Residue-by-residue changes to a minibinder for an Archaeoglobus cupin

The target is a cupin domain-containing protein from Archaeoglobus.

Target sequence: MNVIIRREGEGEVVEGRGFKHIVKARTERMVVILTEMEPGAETDFYEHEGEEFRFVLYGKLECNVGGFVYELGWRDSMLHSSALPHKVKNIGKEKAIYLTVCSPPSDVLSEEGYF

Starting minibinder sequence: DVEELLEFIIRRRQRAIAKIERMIEDGEGDPESLERLARRIARLIRELEALLRRARAAPPDDQEAFEDIRLQANAIVFELRQNPDFRAFLRLLR

Backbone model:
Amino acid sequence: MNVIIRREGEGEVVEGRGFKHIVKARTERMVVILTEMEPGAETDFYEHEGEEFRFVLYGKLECNVGGFVYELGWRDSMLHSSALPHKVKNIGKEKAIYLTVCSPPSDVLSEEGYF
Amino acid sequence: DVEELLEFIIRRRQRAIAKIERMIEDGEGDPESLERLARRIARLIRELEALLRRARAAPPDDQEAFEDIRLQANAIVFELRQNPDFRAFLRLLR
Repeated sequence: MNVIIRREGEGEVVEGRGFKHIVKARTERMVVILTEMEPGAETDFYEHEGEEFRFVLYGKLECNVGGFVYELGWRDSMLHSSALPHKVKNIGKEKAIYLTVCSPPSDVLSEEGYF
Repeated sequence: DVEELLEFIIRRRQRAIAKIERMIEDGEGDPESLERLARRIARLIRELEALLRRARAAPPDDQEAFEDIRLQANAIVFELRQNPDFRAFLRLLR
């Protein structure tokens, strides 16, 4: 297996309104995404096959999964089916940073992605 | 918000129908499977639209109604994910 190192400032970036997703690794089995969100920013809903793990590195998030709402703070995590529509909002007063691992890899970075 | 959830699911299903129609025109995949899938998704959209009307009519404090609507919407999402025609369609997109 090849070693993948993605340094700070490297990786494909998808920008949204007040947030950005930075791809830190992608293989046939998973994608690892670092997300930075400004206060009050909210992603769109996503849905795709598989499972995803979310871990809060900094800040406070409100995660909507299948219409149910969960708060995650510093070093909290969640795992859920990606098929459930999901979105994330920064409900803190500072920039939030969180890691997401999707397996199988999501095509959330493309508008022509999963249905 | 339940309405936002339902509106998202409906939009995604409408986009799937549009993509399916383009694939049929382009001769991609099995047209009978794709046509069957488009009809199934259209029916699911009508079910989701009924849930949306129910959500808009429900009293704002009726937590049980909104919970039931969310659960039914999620069941529709999972049902489509298990559909063999939908799985075949997704394989064509890879």

All structures and binding effects described here are predicted by computation, and none is a laboratory measurement.

Round 1 changes the binder's arginine 12 to asparagine, and the prediction is a better binder. In the first helix, Arg12 forms a salt bridge with target Glu47 and a hydrogen bond to the backbone of target Tyr114. The shorter, neutral Asn12 hydrogen-bonds to Glu47, while binder Arg15 takes over the bond to Tyr114, and binder Phe78 slips off target Ala83. Since the binder's Arg13 and Arg81 already pair with Glu47, another positive charge there may be surplus. Asn12 is carried forward in the working design.

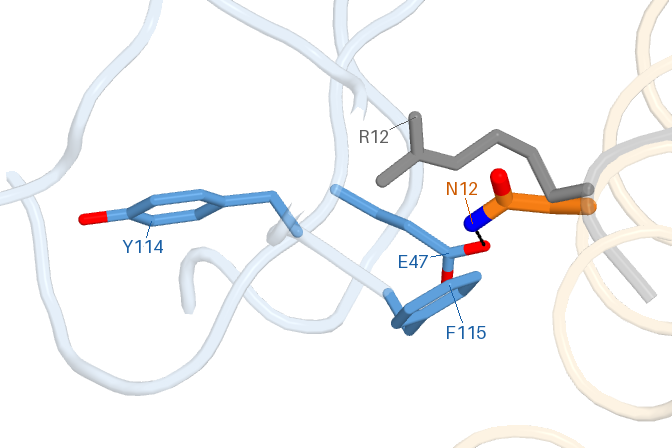
Arginine 12 to asparagine beside target Glu47, Tyr114 and Phe115, with the old side chain in gray, the new one in orange and target residues in blue. Only one of the repeated predictions is pictured each time, with dashes for its possible hydrogen bonds; a bond that most other predictions lack is treated as absent in the text.

Under the leucine 5 to methionine variant in round 2, interaction with the target is predicted to be about the same. Leu5, early in the first helix, rests against target Phe45, Gly66 and Pro85. Methionine keeps these contacts and also reaches target Gly67, while binder Arg81 loses its salt bridge to target Glu47. Either flexible hydrophobic side chain seems able to cover this patch. Leu5 stays.

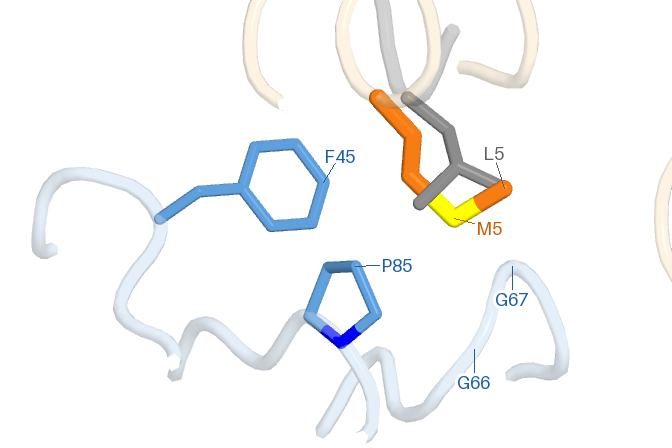
Leucine 5 to methionine, with target Phe45, Gly66, Gly67 and Pro85.

With lysine 19 to arginine in round 3, predicted binding holds steady. Lys19, farther along the same helix, lies against target Phe115, whereas arginine only grazes it. The positive charge is preserved, and the looser packing has no clear cost, which suggests a peripheral contact. The working design keeps lysine.

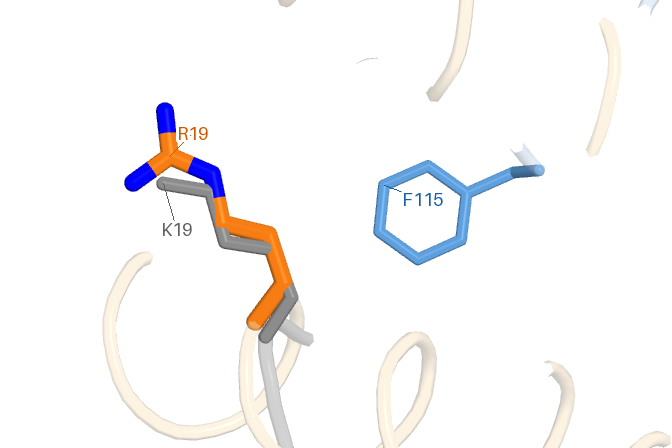
Lysine 19 to arginine, with target Phe115.

Round 4 tries alanine 16 to serine, which gives a weaker predicted binder. Both side chains sit against target Phe115 from the first helix. Around them, the hydrogen bond to the target's Tyr114 backbone passes from binder Arg15 to Asn12, and binder Leu90 comes into contact with Phe115. A hydroxyl probably suits this spot beside an aromatic ring less well than a plain methyl group, and serine is also a poorer helix former. Ala16 is retained.

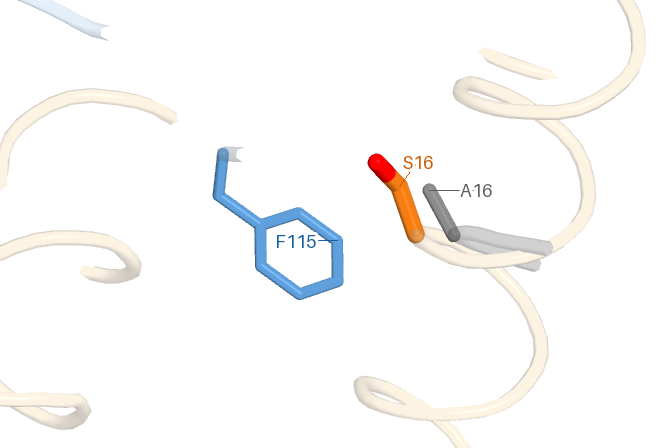
Alanine 16 to serine, with target Phe115.

Under phenylalanine 8 to isoleucine, in round 5, the modelled interaction is disfavoured. From the first helix, the Phe8 ring spans target Phe45, Tyr46, Glu47 and Pro85, but isoleucine reaches only Phe45. Nearby, binder Glu4 loses both its packing on Phe45 and its salt bridge to target Lys87. Binder Asn12 gains contact with target Tyr114 and Phe115, and binder Lys19 pairs with target Glu111, apparently without making up the loss. A broad, flat ring seems to fit here better than a compact branched group, so Phe8 stays.

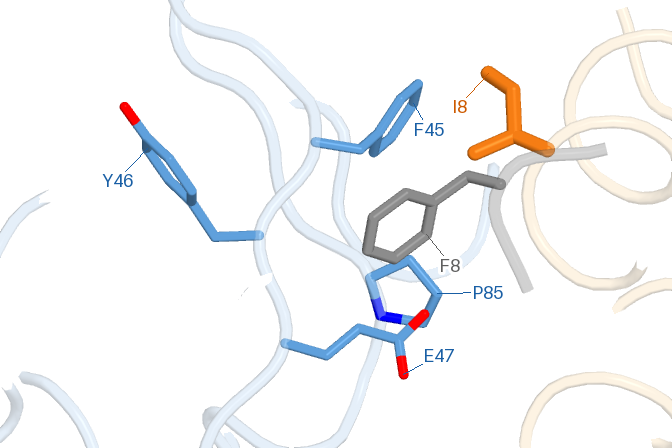
Phenylalanine 8 to isoleucine, with target Phe45, Tyr46, Glu47 and Pro85.

With phenylalanine 8 to isoleucine and arginine 94 to histidine together in round 6, predicted binding weakens sharply. Ile8 again touches only target Phe45, and binder Glu4 again comes off that ring. At the binder's C-terminus, Arg94 forms a salt bridge with target Glu49, while the shorter, mostly uncharged histidine finds no lasting partner. The drop is larger than with Ile8 alone, suggesting that the salt bridge contributes, at least in this background. Neither substitution is kept.

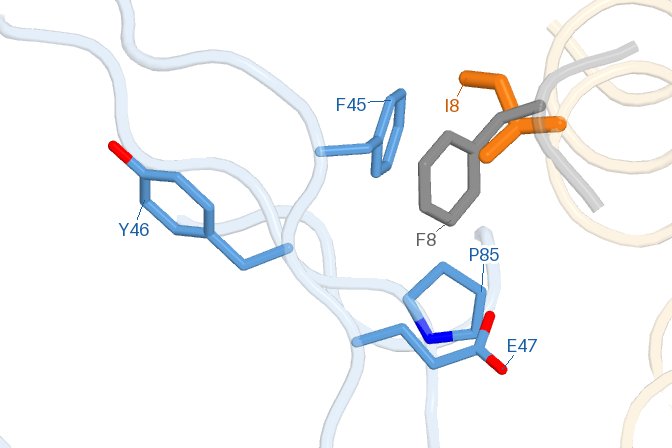
Phenylalanine 8 to isoleucine, with target Phe45, Tyr46, Glu47 and Pro85.

Round 7 takes alanine 16 to glutamate, and the result is a poorer binder by prediction. In place of alanine's contact with target Phe115, glutamate packs against and hydrogen-bonds to target Tyr114, but it also brings a negative charge close to target Glu47. Binder Arg15 loses its hold on Tyr114 and Phe115, although binder Asn12 now touches Tyr114 and binder Val77 touches Glu47. Charge repulsion may add to the problem, but taken with serine, the simpler inference is that this position prefers something small and nonpolar. Alanine remains.

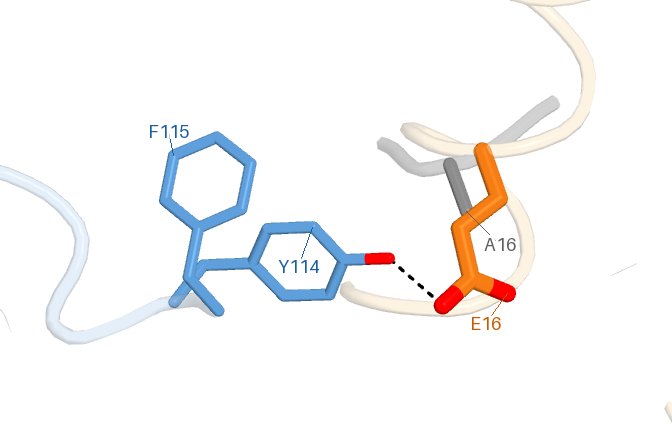
Alanine 16 to glutamate, with target Tyr114 and Phe115.

Round 8 combines alanine 38 to isoleucine with glutamate 67 to valine, and under this variant the interaction is predicted to be favoured. Position 38, in the second helix, has no persistent target contact with either residue. Position 67, in the third helix, packs against target Phe68 before and after. Valine may offer that ring a more suitable neighbour than a charged glutamate, and isoleucine may alter the binder's own packing, but the credit cannot be divided between them. Both join the working design.

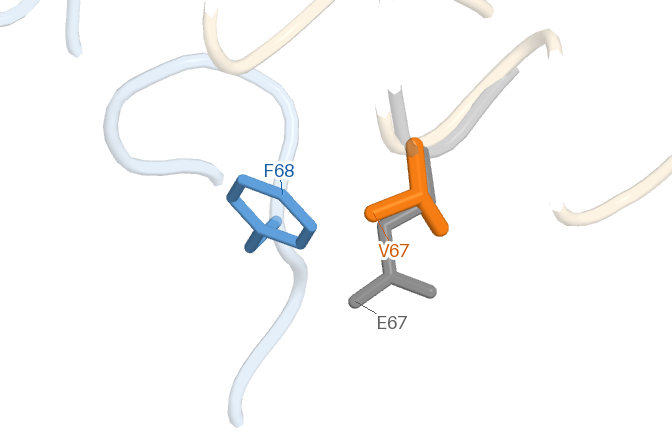
Glutamate 67 to valine, with target Phe68.

With valine 67 to threonine in round 9, computed binding is essentially unchanged. Threonine has nearly the shape of valine, with a hydroxyl replacing a methyl group, and it keeps the contact with target Phe68. The site therefore seems to tolerate some polarity in a small, uncharged, branched residue. Val67 stays.

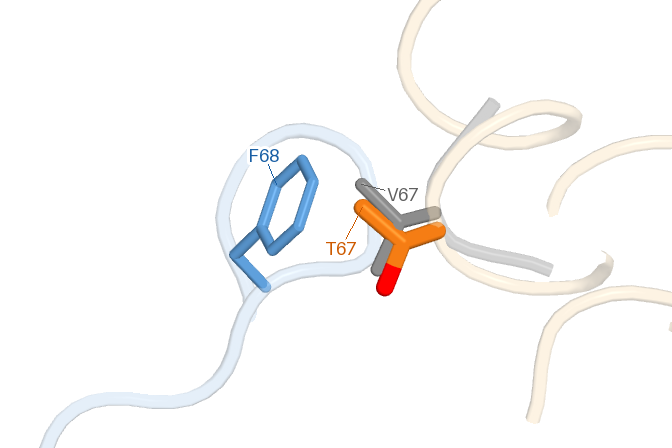
Valine 67 to threonine, with target Phe68.

Round 10, alanine 42 to glutamine in the binder, is predicted to be a neutral change. Neither residue at this second-helix position makes steady contact with the target. Glutamine is comfortable in helices and presumably finds room without disturbing the interface. The substitution is not adopted.

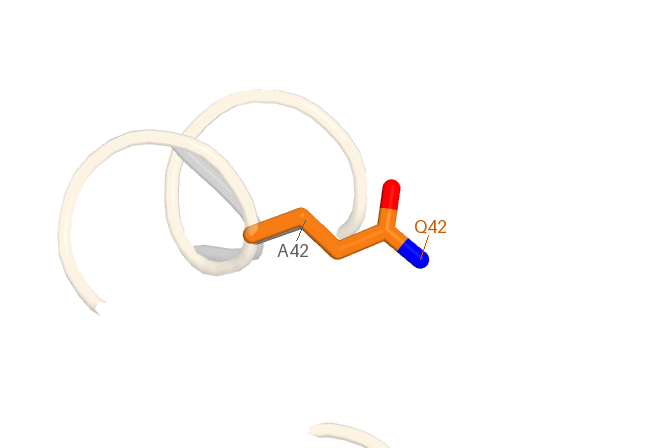
Alanine 42 to glutamine, with no target residue close enough to draw.

Round 11 pairs phenylalanine 78 to leucine with arginine 81 to alanine, and the modelled interaction is largely unaffected. Both positions are in the third helix. In the working design Phe78 covers target Ser81, Ala83 and Leu84, while leucine retains only Leu84. Binder Arg81 forms a salt bridge with target Glu47, packs against His48 and Ala83, and hydrogen-bonds to the Phe115 backbone, whereas alanine merely brushes target Ala83 and Tyr114.

Binder Arg15 also lets go of target Glu111, Tyr114 and Phe115. In exchange, binder Asn12 meets target Phe115, binder Phe86 meets target Tyr114, and binder Leu90 meets target Glu49. This repacking may compensate, though the contacts do not fully explain why so much can be lost at no apparent cost. The working design is unchanged.

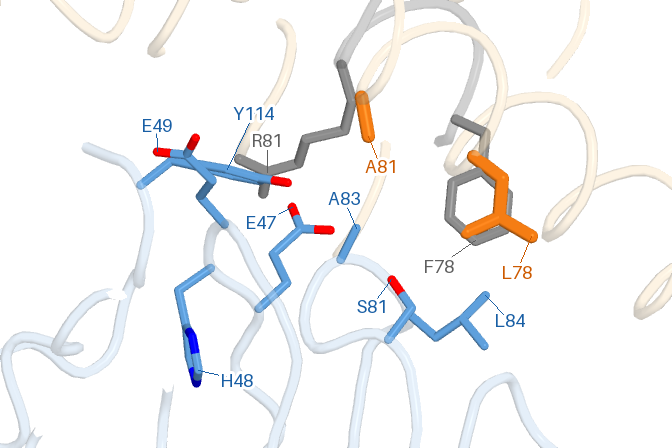
Phenylalanine 78 to leucine and arginine 81 to alanine, with target Glu47, His48, Glu49, Ser81, Ala83, Leu84 and Tyr114.

With aspartate 26 to glutamine in round 12, predicted binding stays level. This position, late in the first helix, has no stable contact with the target in either form, so its negative charge appears to matter little to the interface. Asp26 is left in place.

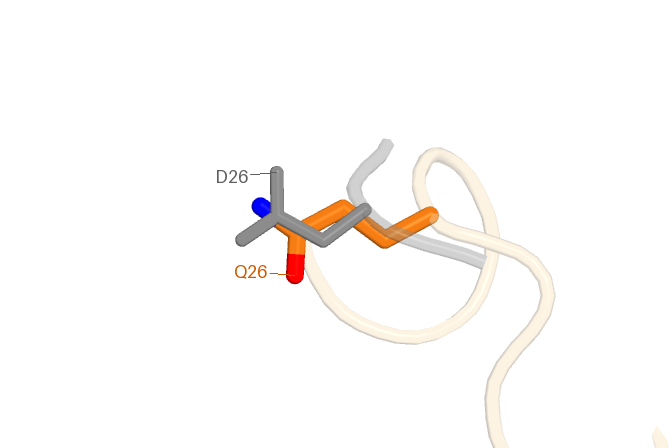
Aspartate 26 to glutamine, with no target residue close enough to draw.

Round 13 changes arginine 70 to tyrosine, for a worse predicted binder. From the third helix, Arg70 lies against target Gly67 and Phe68 and hydrogen-bonds to the Gly67 backbone. Tyrosine preserves the packing but not the hydrogen bond, and binder Leu5 loses contact with target Gly66. Arginine's long, flexible chain and donor-rich tip probably match this glycine loop better than a rigid ring does. Arg70 stays.

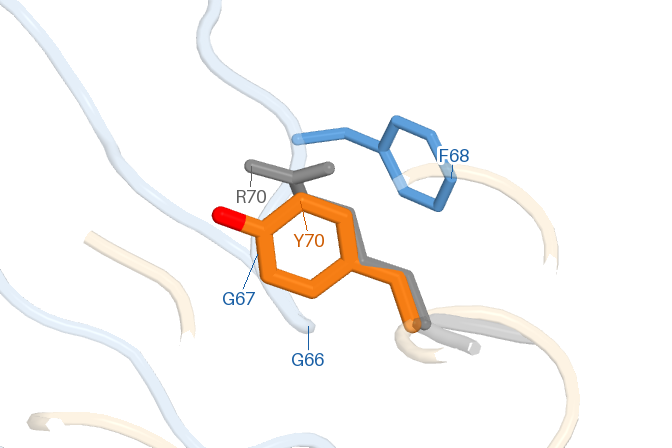
Arginine 70 to tyrosine, with target Gly66, Gly67 and Phe68.

Under glutamine 82 to alanine, in round 14, the interaction is expected to be much the same. Although it follows the binder's interfacial Arg81 in the third helix, neither Gln82 nor Ala82 engages the target consistently, so trimming it seems to remove nothing the interface uses. Glutamine is kept.

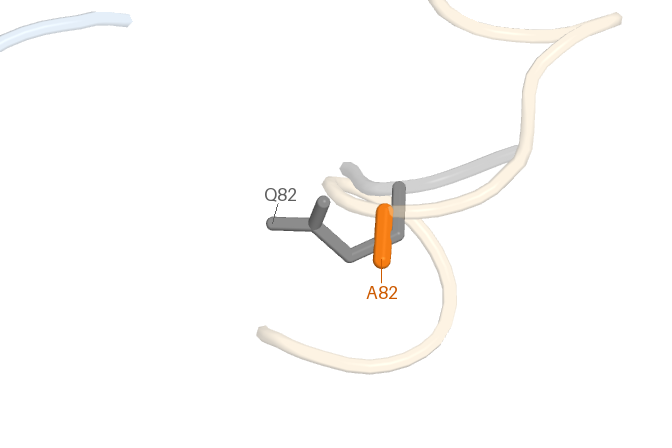
Glutamine 82 to alanine, with no target residue close enough to draw.

With phenylalanine 78 to leucine on its own in round 15, modelled binding holds steady. Leucine again gives up target Ser81 and Ala83 while staying on Leu84, and binder Val77 picks up target Pro85. In line with round 11, a medium-sized hydrophobic residue seems sufficient here. The working design retains Phe78.

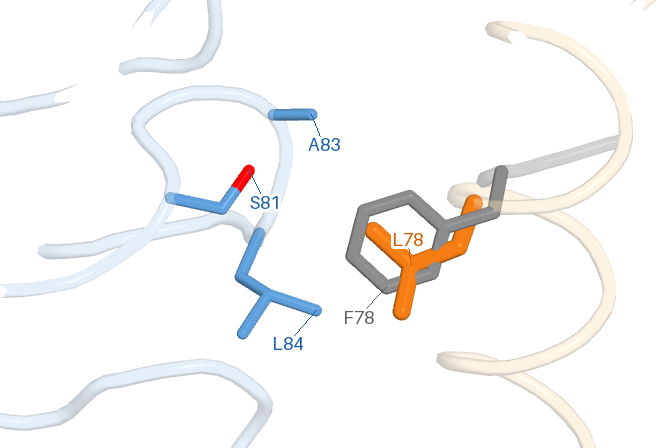
Phenylalanine 78 to leucine, with target Ser81, Ala83 and Leu84.

Round 16 combines glutamate 3 to valine with arginine 70 to tyrosine, and the prediction is a much worse binder. Tyr70 again packs on target Gly67 and Phe68 without the backbone hydrogen bond, and binder Leu5 again leaves target Gly66. Position 3 has no lasting target contact as either residue, so the contacts do not explain why the pair fares worse than Tyr70 alone. Valine might destabilise the start of the first helix, where glutamate is usually favourable, but it is never tested by itself. Neither substitution is carried forward.

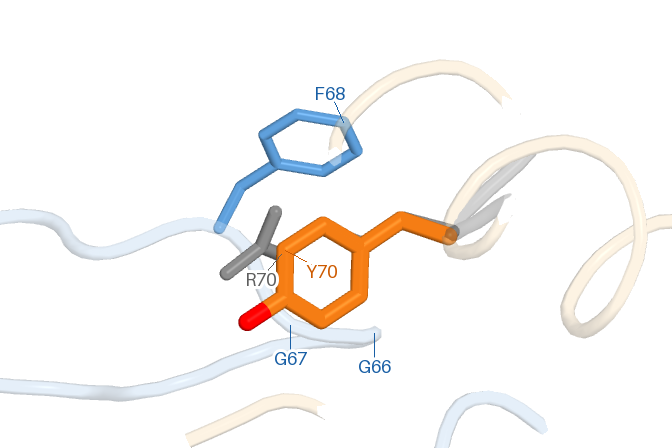
Arginine 70 to tyrosine, with target Gly66, Gly67 and Phe68.

The best design overall is the one from round 8, carrying arginine 12 to asparagine, alanine 38 to isoleucine and glutamate 67 to valine. It is predicted to bind better than the starting design, and its interface is modelled with confidence.

Final sequence: DVEELLEFIIRNRQRAIAKIERMIEDGEGDPESLERLIRRIARLIRELEALLRRARAAPPDDQEAFVDIRLQANAIVFELRQNPDFRAFLRLLR

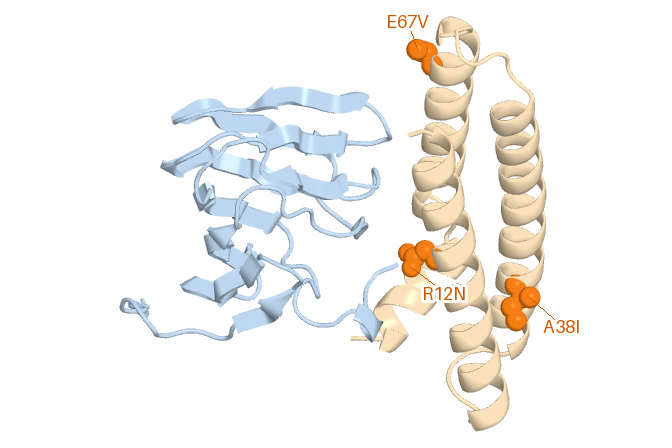
The whole final complex, with the target in pale blue, the binder in pale orange and the side chains that differ from the start as orange spheres.

For this target, the predictions favour a broad aromatic ring at binder position 8, over target Phe45, Tyr46, Glu47 and Pro85, with leucine or methionine beside it at 5. They favour asparagine over arginine at 12, next to target Glu47, and a small nonpolar residue at 16 against target Phe115, which binder Phe86, Phe89 and Leu93 also contact. At the target's Gly66 to Phe68 stretch, they favour arginine at binder position 70 for its backbone hydrogen bond and accept valine or threonine at 67. The benefit of Val67 is seen only together with Ile38. Arginine at 94, paired with target Glu49, also looks worth keeping.

There is more freedom elsewhere on the binder: 19 takes lysine or arginine, 78 takes phenylalanine or leucine, 81 tolerates alanine at least alongside Leu78, and the changes tried at 26, 42 and 82 make little predicted difference. The predictions argue against shrinking the ring at 8, placing a polar or acidic residue at 16, and trading the hydrogen bond at 70 for aromatic bulk. Histidine at 94 and valine at 3 also warrant caution, though each appears only alongside another unfavourable substitution.